# Mutating a nanobody against a DUF721 protein

The target is a DUF721 domain-containing protein from a candidate division Zixibacteria bacterium.

Target sequence: MAREPEKIGGLIAGYLDKLGFSSRLGKQEAVLHWSEIVGPRIAQETQAVRIDGDTLVVKVTQAAWRQQLSFLKGELLAKLDSKLEKGCIKDIRFI

Starting nanobody, numbered sequentially along the chain: QVQLVESGGGVVQTGDSLMLSCTVSGHIAIPPDAGWFRQTPRKQREFVAAIDDEGTTKIYGNSVKGRFTVSRDNAKNMVYLRMNSLKPEDTAVYFCAVEFFGEDSLSNPEDYNYWGQGTQVTVSS

Here is the predicted structure of the unmutated complex.
């Protein structure tokens, strides 16, 4: 029933990682589930727009919030790591 | 890179009032949610009061409801705790804390990322 899915999944995941497929899926979770990841207060002022390489692009409606989120980038990346595959998002660009 | 400094602690008598202040400085462009917590040597850290970023939501621990009032002045980046009708059991080190993510529970200390060093309040019989 519960085979070692990591072993089989690890072989398939390793192949997909080499092609960048698995990392791309993890990154898309940041865009699709931005509101759940950062919570409603931040989500009201922001929109995850796209992934550029390893960078999440986030639109921010107000300049003060853009500045504050820039100060909090390290904490925001840690929050993403806790909810997504660790290390799949390496930077956030605020526009 | 956010720093919090509490002030206003001291030794007072039962029944007295005291106001604590928390100065929030550093990398601040928007006001954070803020909380007050207290610690005695024999008990876990206790939630005292919290106030959201705009000051519209205020919550209090059961042991201080009706006696303590939390407030803020966002123009000065200050958070306050007015403590009335103080009792010996209010004796503790009081800490202010802030967080920017708007977590739903204002009373959970694990949600606060930045903490002050604390100020001692001692209430004599």
């Amino acid at each position: 029933m519960a085979r070692e899915p990591e072993k089989i999944g690890g072989l398939i995941a390793g192949y997909l990682d080499k092609l960048g497929f698995s990392s791309r899926l993890g990154k898309q979770e940041a865009v699709l589930h931005w509101s759940e990841i950062v919570g409603p207060r931040i989500a009201q002022e922001t929109q995850a727009v796209r992934i550029d390489g390893d960078t999440l692009v986030v639109k921010v409606t107000q300049a003060a919030w853009r500045q504050q989120l820039s100060f909090l980038k390290g904490e925001l990346l840690a929050k993403l790591d806790s909810k997504l595959e660790k290390g799949c998002i390496k930077d956030i660009r605020f526009i | 890179q956010v720093q919090l400094v509490e002030s206003g602690g001291g030794v007072v008598q039962t029944g007295d009032s005291l106001m604590l202040s928390c100065t929030v400085s550093g990398h601040i462009a928007i006001p954070p949610d803020a909380g007050w917590f207290r610690q005695t040597p024999r008990k876990q850290r206790e939630f005292v009061a919290a106030i959201d970023d705009e000051g519209t939501t205020k919550i209090y621990g059961n042991s201080v409801k009706g006696r303590f009032t939390v407030s803020r002045d966002n123009a000065k980046n200050m958070v306050y705790l007015r403590m009335n009708s103080l009792k010996p059991e209010d004796t503790a080190v009081y800490f202010c804390a802030v967080e920017f993510f708007g977590e739903d529970s204002l009373s959970n200390p694990e949600d606060y990322n930045y903490w002050g060093q604390g100020t001692q309040v001692t209430v004599s019989s």

Every structure and binding outcome here is a computed prediction, with no assay behind it.

## What follows from histidine 27 to tyrosine, proline 31 to leucine, phenylalanine 101 to glutamine and tyrosine 114 to threonine?

Predicted affinity falls. In CDR1, Tyr27 adds packing on target Ala64, Gln67 and Gln68, while Leu31 only grazes target Arg41. In CDR3, Phe101 lay against target Ile42, Glu75, Leu76 and Lys79; polar Gln101 trades these for Val38 and a backbone hydrogen bond with Arg41. Thr114 loses tyrosine's hydrogen bond to target Glu75. The missing CDR3 rings plausibly outweigh the gains.

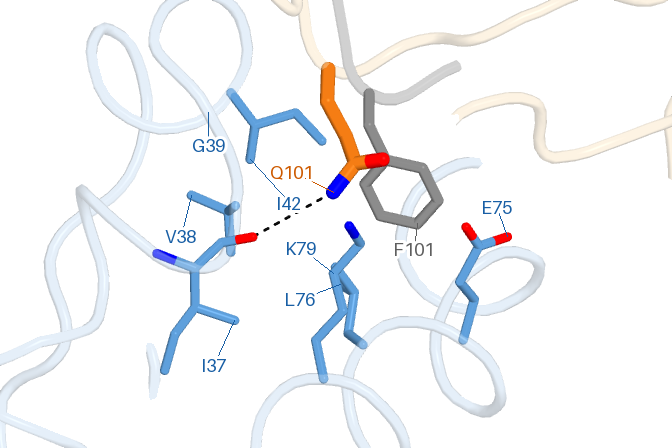
Phenylalanine 101 to glutamine near target Ile42, Glu75, Leu76 and Lys79, with the old side chain gray, the new orange and the target blue. The close-ups each come from a single predicted structure, whose polar contacts are dashed; some don't hold up in repeat predictions, and the text doesn't count them.

## What does glutamate 103 to aspartate do?

The modelled interaction gets weaker. This CDR3 residue keeps its salt bridge to target Lys79 and adds packing on Gly39, so the contacts do not explain the decline.

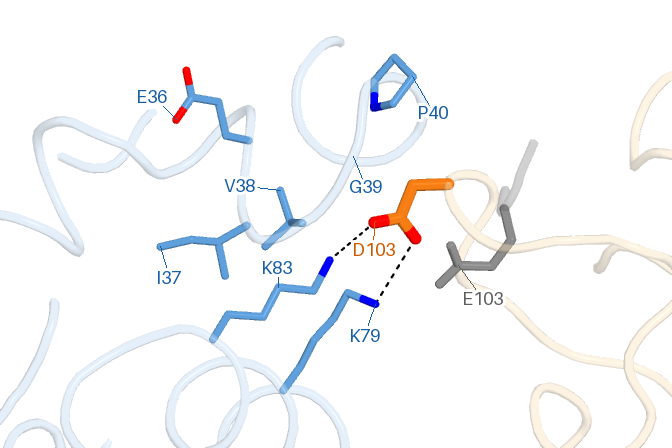
Glutamate 103 to aspartate near target Gly39 and Lys79.

## How about histidine 27 to phenylalanine, proline 32 to isoleucine, phenylalanine 100 to leucine and tyrosine 114 to serine?

This variant is inferior by the score. Phe27 shifts its packing from target Phe71 to Ala64, Gln67 and Gln68, and Ile32 just brushes target Arg41. In CDR3, Leu100 keeps target Leu72 but loses Gln68, and Ser114 lets go of target Glu75. Smaller side chains may not reach what the rings did.

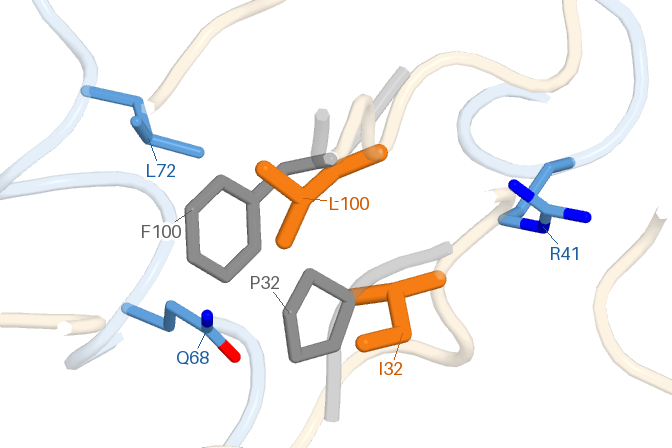
Phenylalanine 100 to leucine and proline 32 to isoleucine, with target Arg41, Gln68 and Leu72.

## What comes of aspartate 33 to proline, phenylalanine 100 to tyrosine and glutamate 103 to aspartate?

Predicted affinity rises, making this the best design so far. Tyr100 keeps the ring's packing on target Gln68 and Leu72 and adds a hydrogen bond to Gln68. In CDR1, Pro33 replaces a salt bridge to target Arg41 with packing, while Asp103 gives up target Lys79. Since Asp103 was unfavorable alone, the other mutations are likelier sources of the gain.

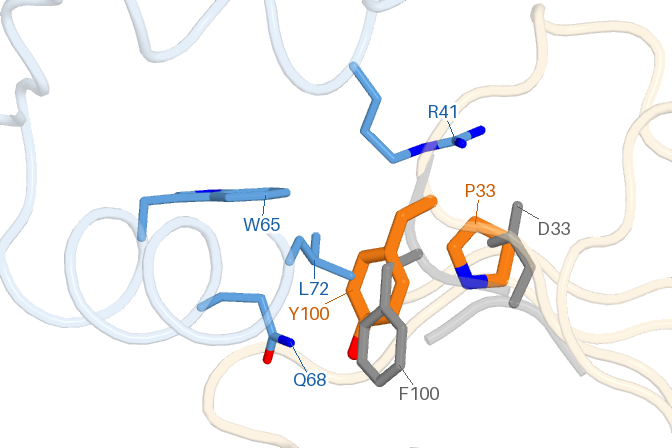
Phenylalanine 100 to tyrosine and aspartate 33 to proline, with target Arg41, Gln68 and Leu72.

## And proline 33 to serine, lysine 58 to threonine, glutamate 99 to glycine and proline 109 to glutamate?

The modelled interaction gets far weaker, and the nanobody cannot be placed reliably. Pro33 rested on target Arg41, with which CDR3's Glu99 formed a salt bridge; Lys58 in CDR2 and Pro109 in CDR3 made no lasting contact. Removing prolines and adding glycine may loosen the loops.

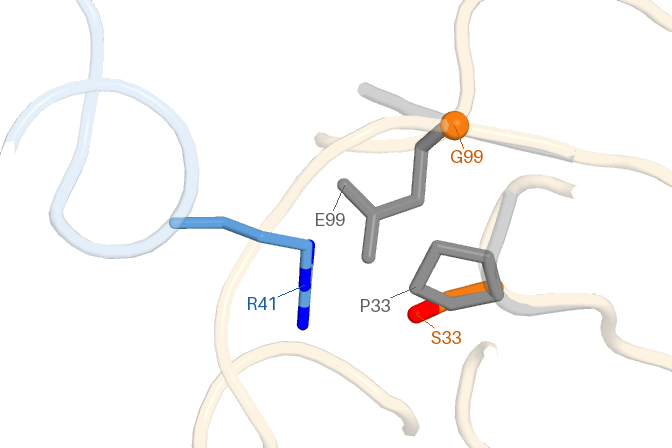
Proline 33 to serine and glutamate 99 to glycine near target Arg41, laid onto the earlier design's pose.

## What happens with histidine 27 to tyrosine, tyrosine 100 to proline, aspartate 103 to arginine and aspartate 104 to glutamate?

Predicted affinity falls steeply, leaving no dependable pose. His27 engaged target Gln68 and Phe71, whereas Asp103 and Asp104 merely skimmed target Pro40. Pro100 is a natural suspect, since it removes the ring from target Gln68 and Leu72 and constrains the backbone.

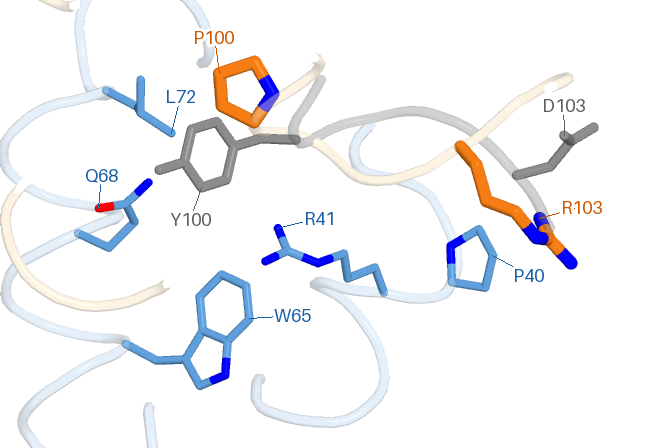
Tyrosine 100 to proline and aspartate 103 to arginine, with target Pro40, Arg41, Gln68 and Leu72.

## Does asparagine 113 to leucine matter?

The variant is about level by the score and is not kept. In CDR3, Leu113 packs on target Glu75, which asparagine only grazed, but the nanobody's Phe101 loses target Leu72. The two effects may cancel.

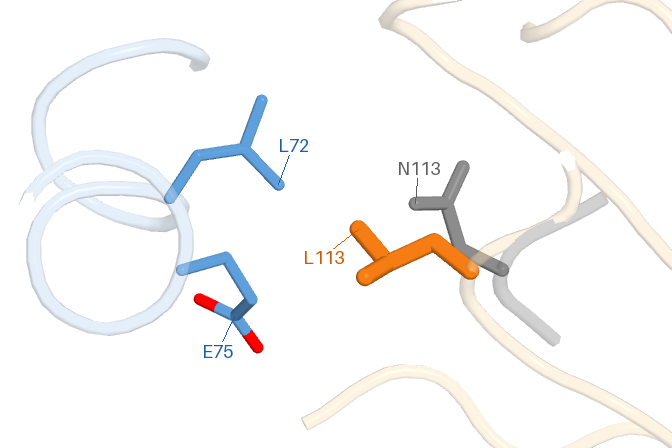
Asparagine 113 to leucine beside target Leu72 and Glu75.

## What about isoleucine 28 to leucine, proline 33 to alanine and leucine 106 to valine?

The result is far inferior by the score, with an uncertain binding position. Pro33 packed on target Arg41, which CDR3's Leu106 brushed, and CDR1's Ile28 lightly touched target Gln68 and Phe71. Such modest contacts explain little; altered loop shape is a possibility.

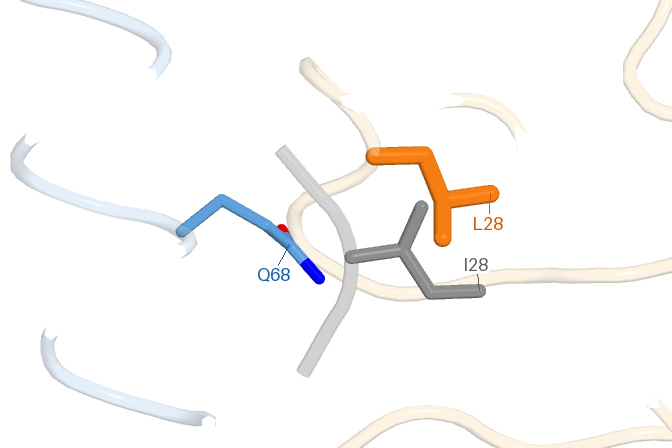
Isoleucine 28 to leucine near target Gln68.

## How do proline 31 to glutamate, aspartate 53 to proline, glutamate 99 to arginine and asparagine 113 to leucine fare?

The modelled interaction gets stronger, and all four are carried forward. Glu31 gains a backbone hydrogen bond to target Arg41, and CDR2's Pro53 turns a glancing contact with that arginine into packing. Arg99 abandons the salt bridge there, and Pro33 loses its packing. Leu113 again meets target Glu75 but was neutral alone, so the rearrangement around Arg41 may be what helps.

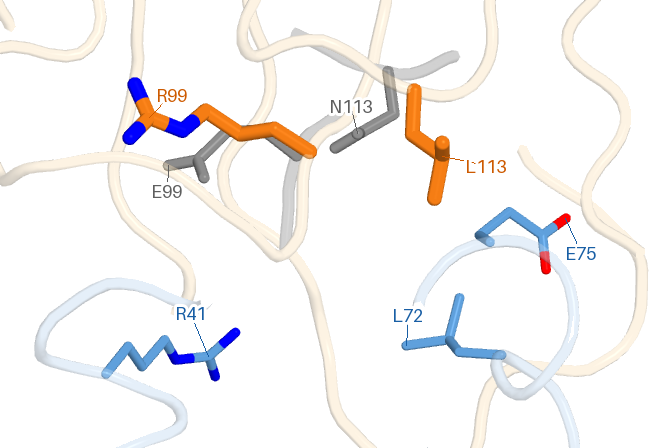
Asparagine 113 to leucine and glutamate 99 to arginine, with target Arg41, Leu72 and Glu75.

## What is the effect of isoleucine 28 to serine?

Predicted affinity falls sharply, and no convincing pose remains. Ile28 only skims target Gln68 and Phe71, too little to explain this. Its bulk may support CDR1, whose neighboring residues hold target Gln68.

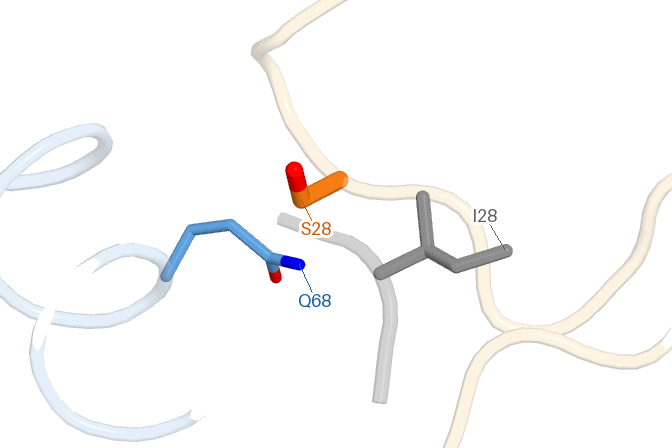
Isoleucine 28 to serine near target Gln68.

## Where do isoleucine 28 to arginine, proline 53 to tryptophan and aspartate 103 to isoleucine lead?

The modelled interaction gets weaker. Arg28 preserves isoleucine's light contacts, Trp53 reaches target Trp65 as well as Arg41, and Ile103 moves from grazing target Pro40 to packing on Glu36. The nanobody's Glu54 gains a salt bridge to target Arg41, but His27 and Glu31 lose their backbone hydrogen bonds. The added bulk may unsettle CDR1.

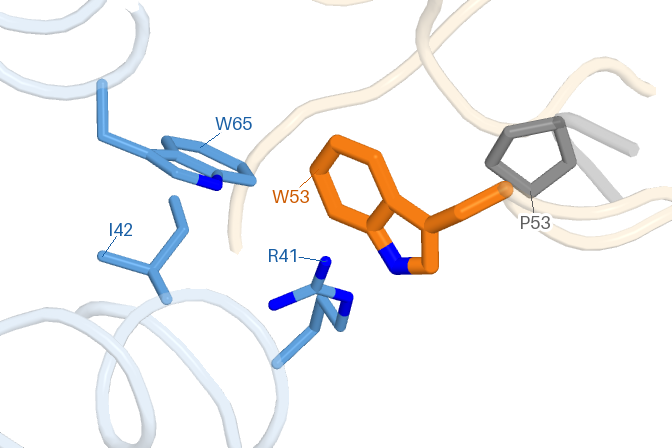
Proline 53 to tryptophan beside target Arg41, Ile42 and Trp65.

## What of alanine 29 to phenylalanine, glutamate 31 to aspartate, glycine 102 to histidine and tyrosine 114 to methionine?

By the score this variant is far inferior, and its placement is unreliable. Ala29 sat against target Gln67 and Gln68, and Gly102 skimmed target Val38, Gly39 and Pro40; rings may not fit in either place. Glu31 bonded to target Arg41, and methionine cannot reproduce Tyr114's hydrogen bond to target Glu75.

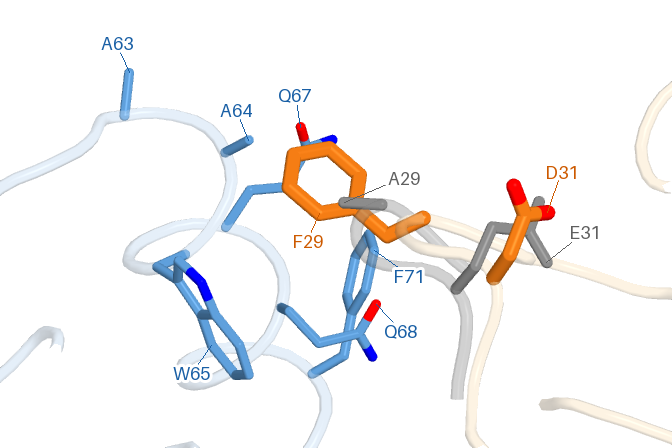
Alanine 29 to phenylalanine and glutamate 31 to aspartate, laid onto the earlier design's pose, with target Ala64, Gln67 and Gln68.

## What results from proline 53 to lysine, tyrosine 100 to methionine, phenylalanine 101 to tryptophan and leucine 113 to threonine?

Predicted affinity falls a long way, without a trustworthy pose. Lys53 puts positive charge where proline met target Arg41, Met100 lacks the hydroxyl for target Gln68, and Thr113 shortens the side chain at target Glu75. Trp101 may be too large for phenylalanine's place by target Ile42 and Leu76. Any could contribute.

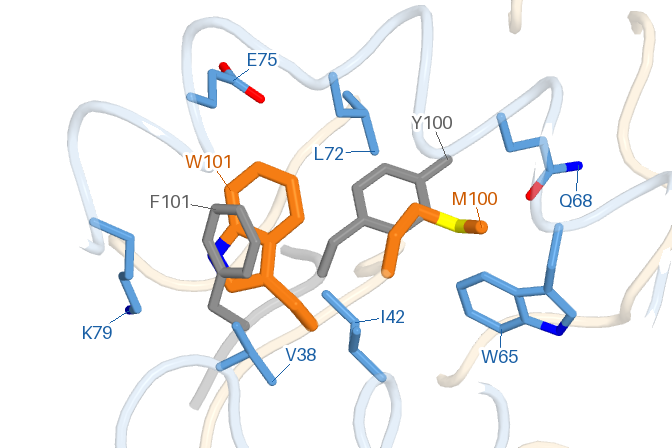
Phenylalanine 101 to tryptophan and tyrosine 100 to methionine, with target Ile42, Gln68, Leu72 and Glu75.

## How does aspartate 111 to glycine behave?

The modelled interaction gets much weaker. A faint contact with target Lys79 disappears, as does the hydrogen bond from the nanobody's Tyr100 to target Gln68. That indirect loss suggests glycine lets CDR3 slacken.

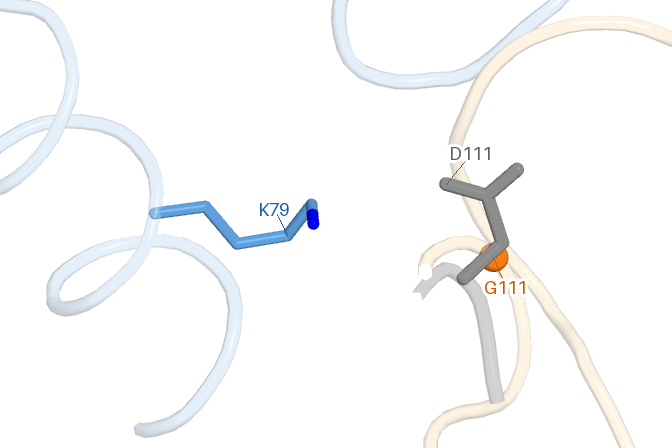
Aspartate 111 to glycine near target Lys79.

## What does tyrosine 100 to glutamate change?

Predicted affinity falls heavily, and the pose becomes uncertain. Tyrosine packed on target Leu72 and Gln68 and hydrogen bonded to the latter. Glutamate replaces the ring with a charge, probably a poor match for this partly hydrophobic helix face.

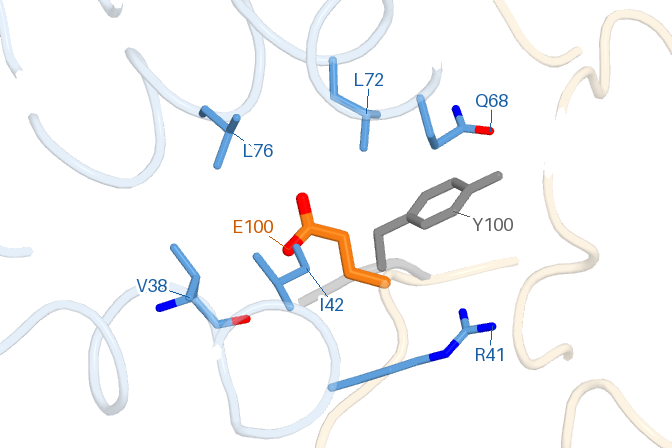
Tyrosine 100 to glutamate near target Gln68 and Leu72, laid onto the earlier design's pose.

## And alanine 29 to phenylalanine, glutamate 31 to leucine and aspartate 103 to leucine?

This combination is far inferior by the score, with no settled pose. Glu31 bonded to target Arg41, while Asp103 hardly met target Pro40. Both variants containing Phe29 lose their pose, suggesting crowding at target Gln67 and Gln68, though neither isolates it.

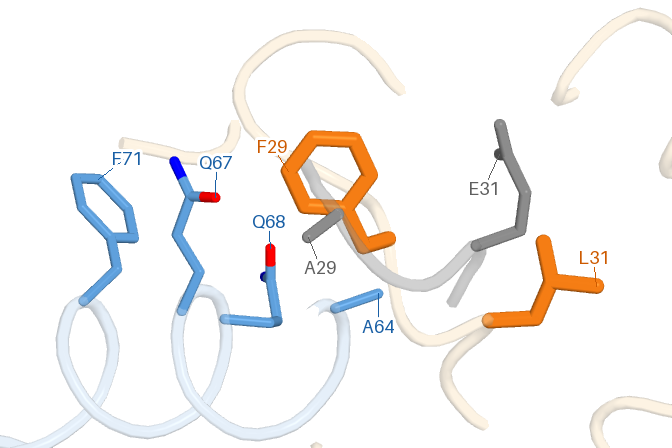
Alanine 29 to phenylalanine and glutamate 31 to leucine, with target Ala64, Gln67, Gln68 and Phe71.

## Does aspartate 111 to glutamate make a difference?

Predicted affinity is essentially unchanged, so aspartate stays. The longer side chain turns a faint contact with target Lys79 into a salt bridge, but competition from water may leave little net benefit.

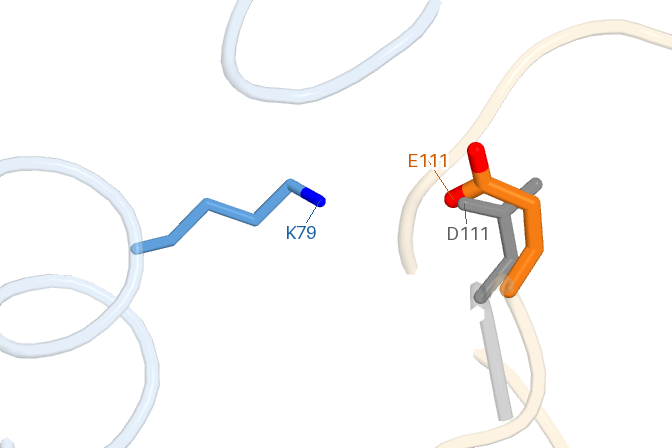
Aspartate 111 to glutamate near target Lys79.

## What does serine 105 to aspartate do?

The variant is superior by the score and is kept. Neither side chain at this CDR3 position makes steady target contact, and the nanobody's Pro53 loses its packing on target Arg41. The contacts do not explain the gain.

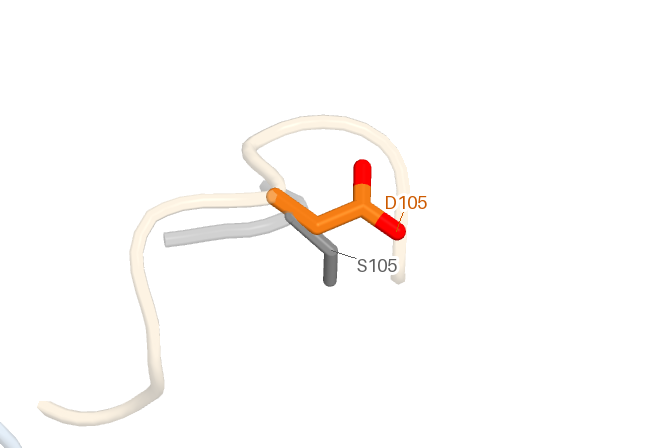
Serine 105 to aspartate, with no target residue close enough to draw.

## What does this target want from a binder?

The Asp105 variant is the best design overall, with a confidently modelled interface and predicted affinity far above the start. It also carries Glu31, Pro33, Pro53, Arg99, Tyr100, Asp103 and Leu113.

Final sequence: QVQLVESGGGVVQTGDSLMLSCTVSGHIAIEPPAGWFRQTPRKQREFVAAIDPEGTTKIYGNSVKGRFTVSRDNAKNMVYLRMNSLKPEDTAVYFCAVRYFGDDDLSNPEDYLYWGQGTQVTVSS

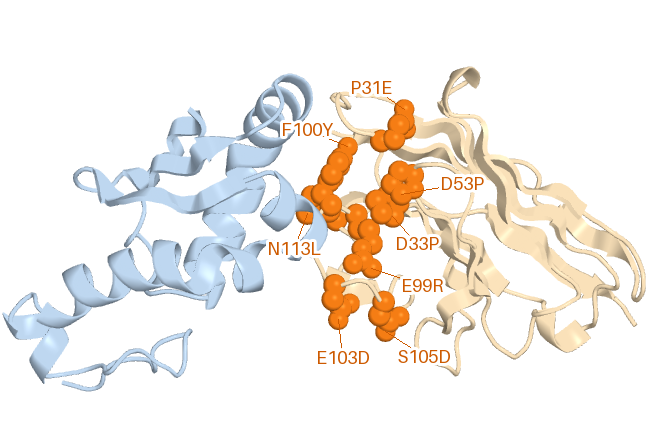
The final complex, with the target pale blue, the nanobody pale orange and side chains that differ from the start as orange spheres.

The predictions favor aromatic CDR3 side chains against the target's helices: Tyr100 on Gln68 and Leu72, Phe101 among Val38, Ile42, Glu75, Leu76 and Lys79, and Tyr114 on Leu72 and hydrogen bonded to Glu75. Leu113 also packs on target Glu75, but seems optional.

In CDR1, they favor preserving the backbone hydrogen bonds from His27, Ala29 and Ile30 to target Gln68, and from Glu31 to target Arg41. That probably calls for a small residue at 29 and a bulky one at 28, with hydrophobic Ile30 against target Ala64 and Trp65.

Added salt bridges bring no clear predicted reward. The clearest mutations to avoid, each tested alone, are serine at nanobody position 28, glutamate at 100 and glycine at 111.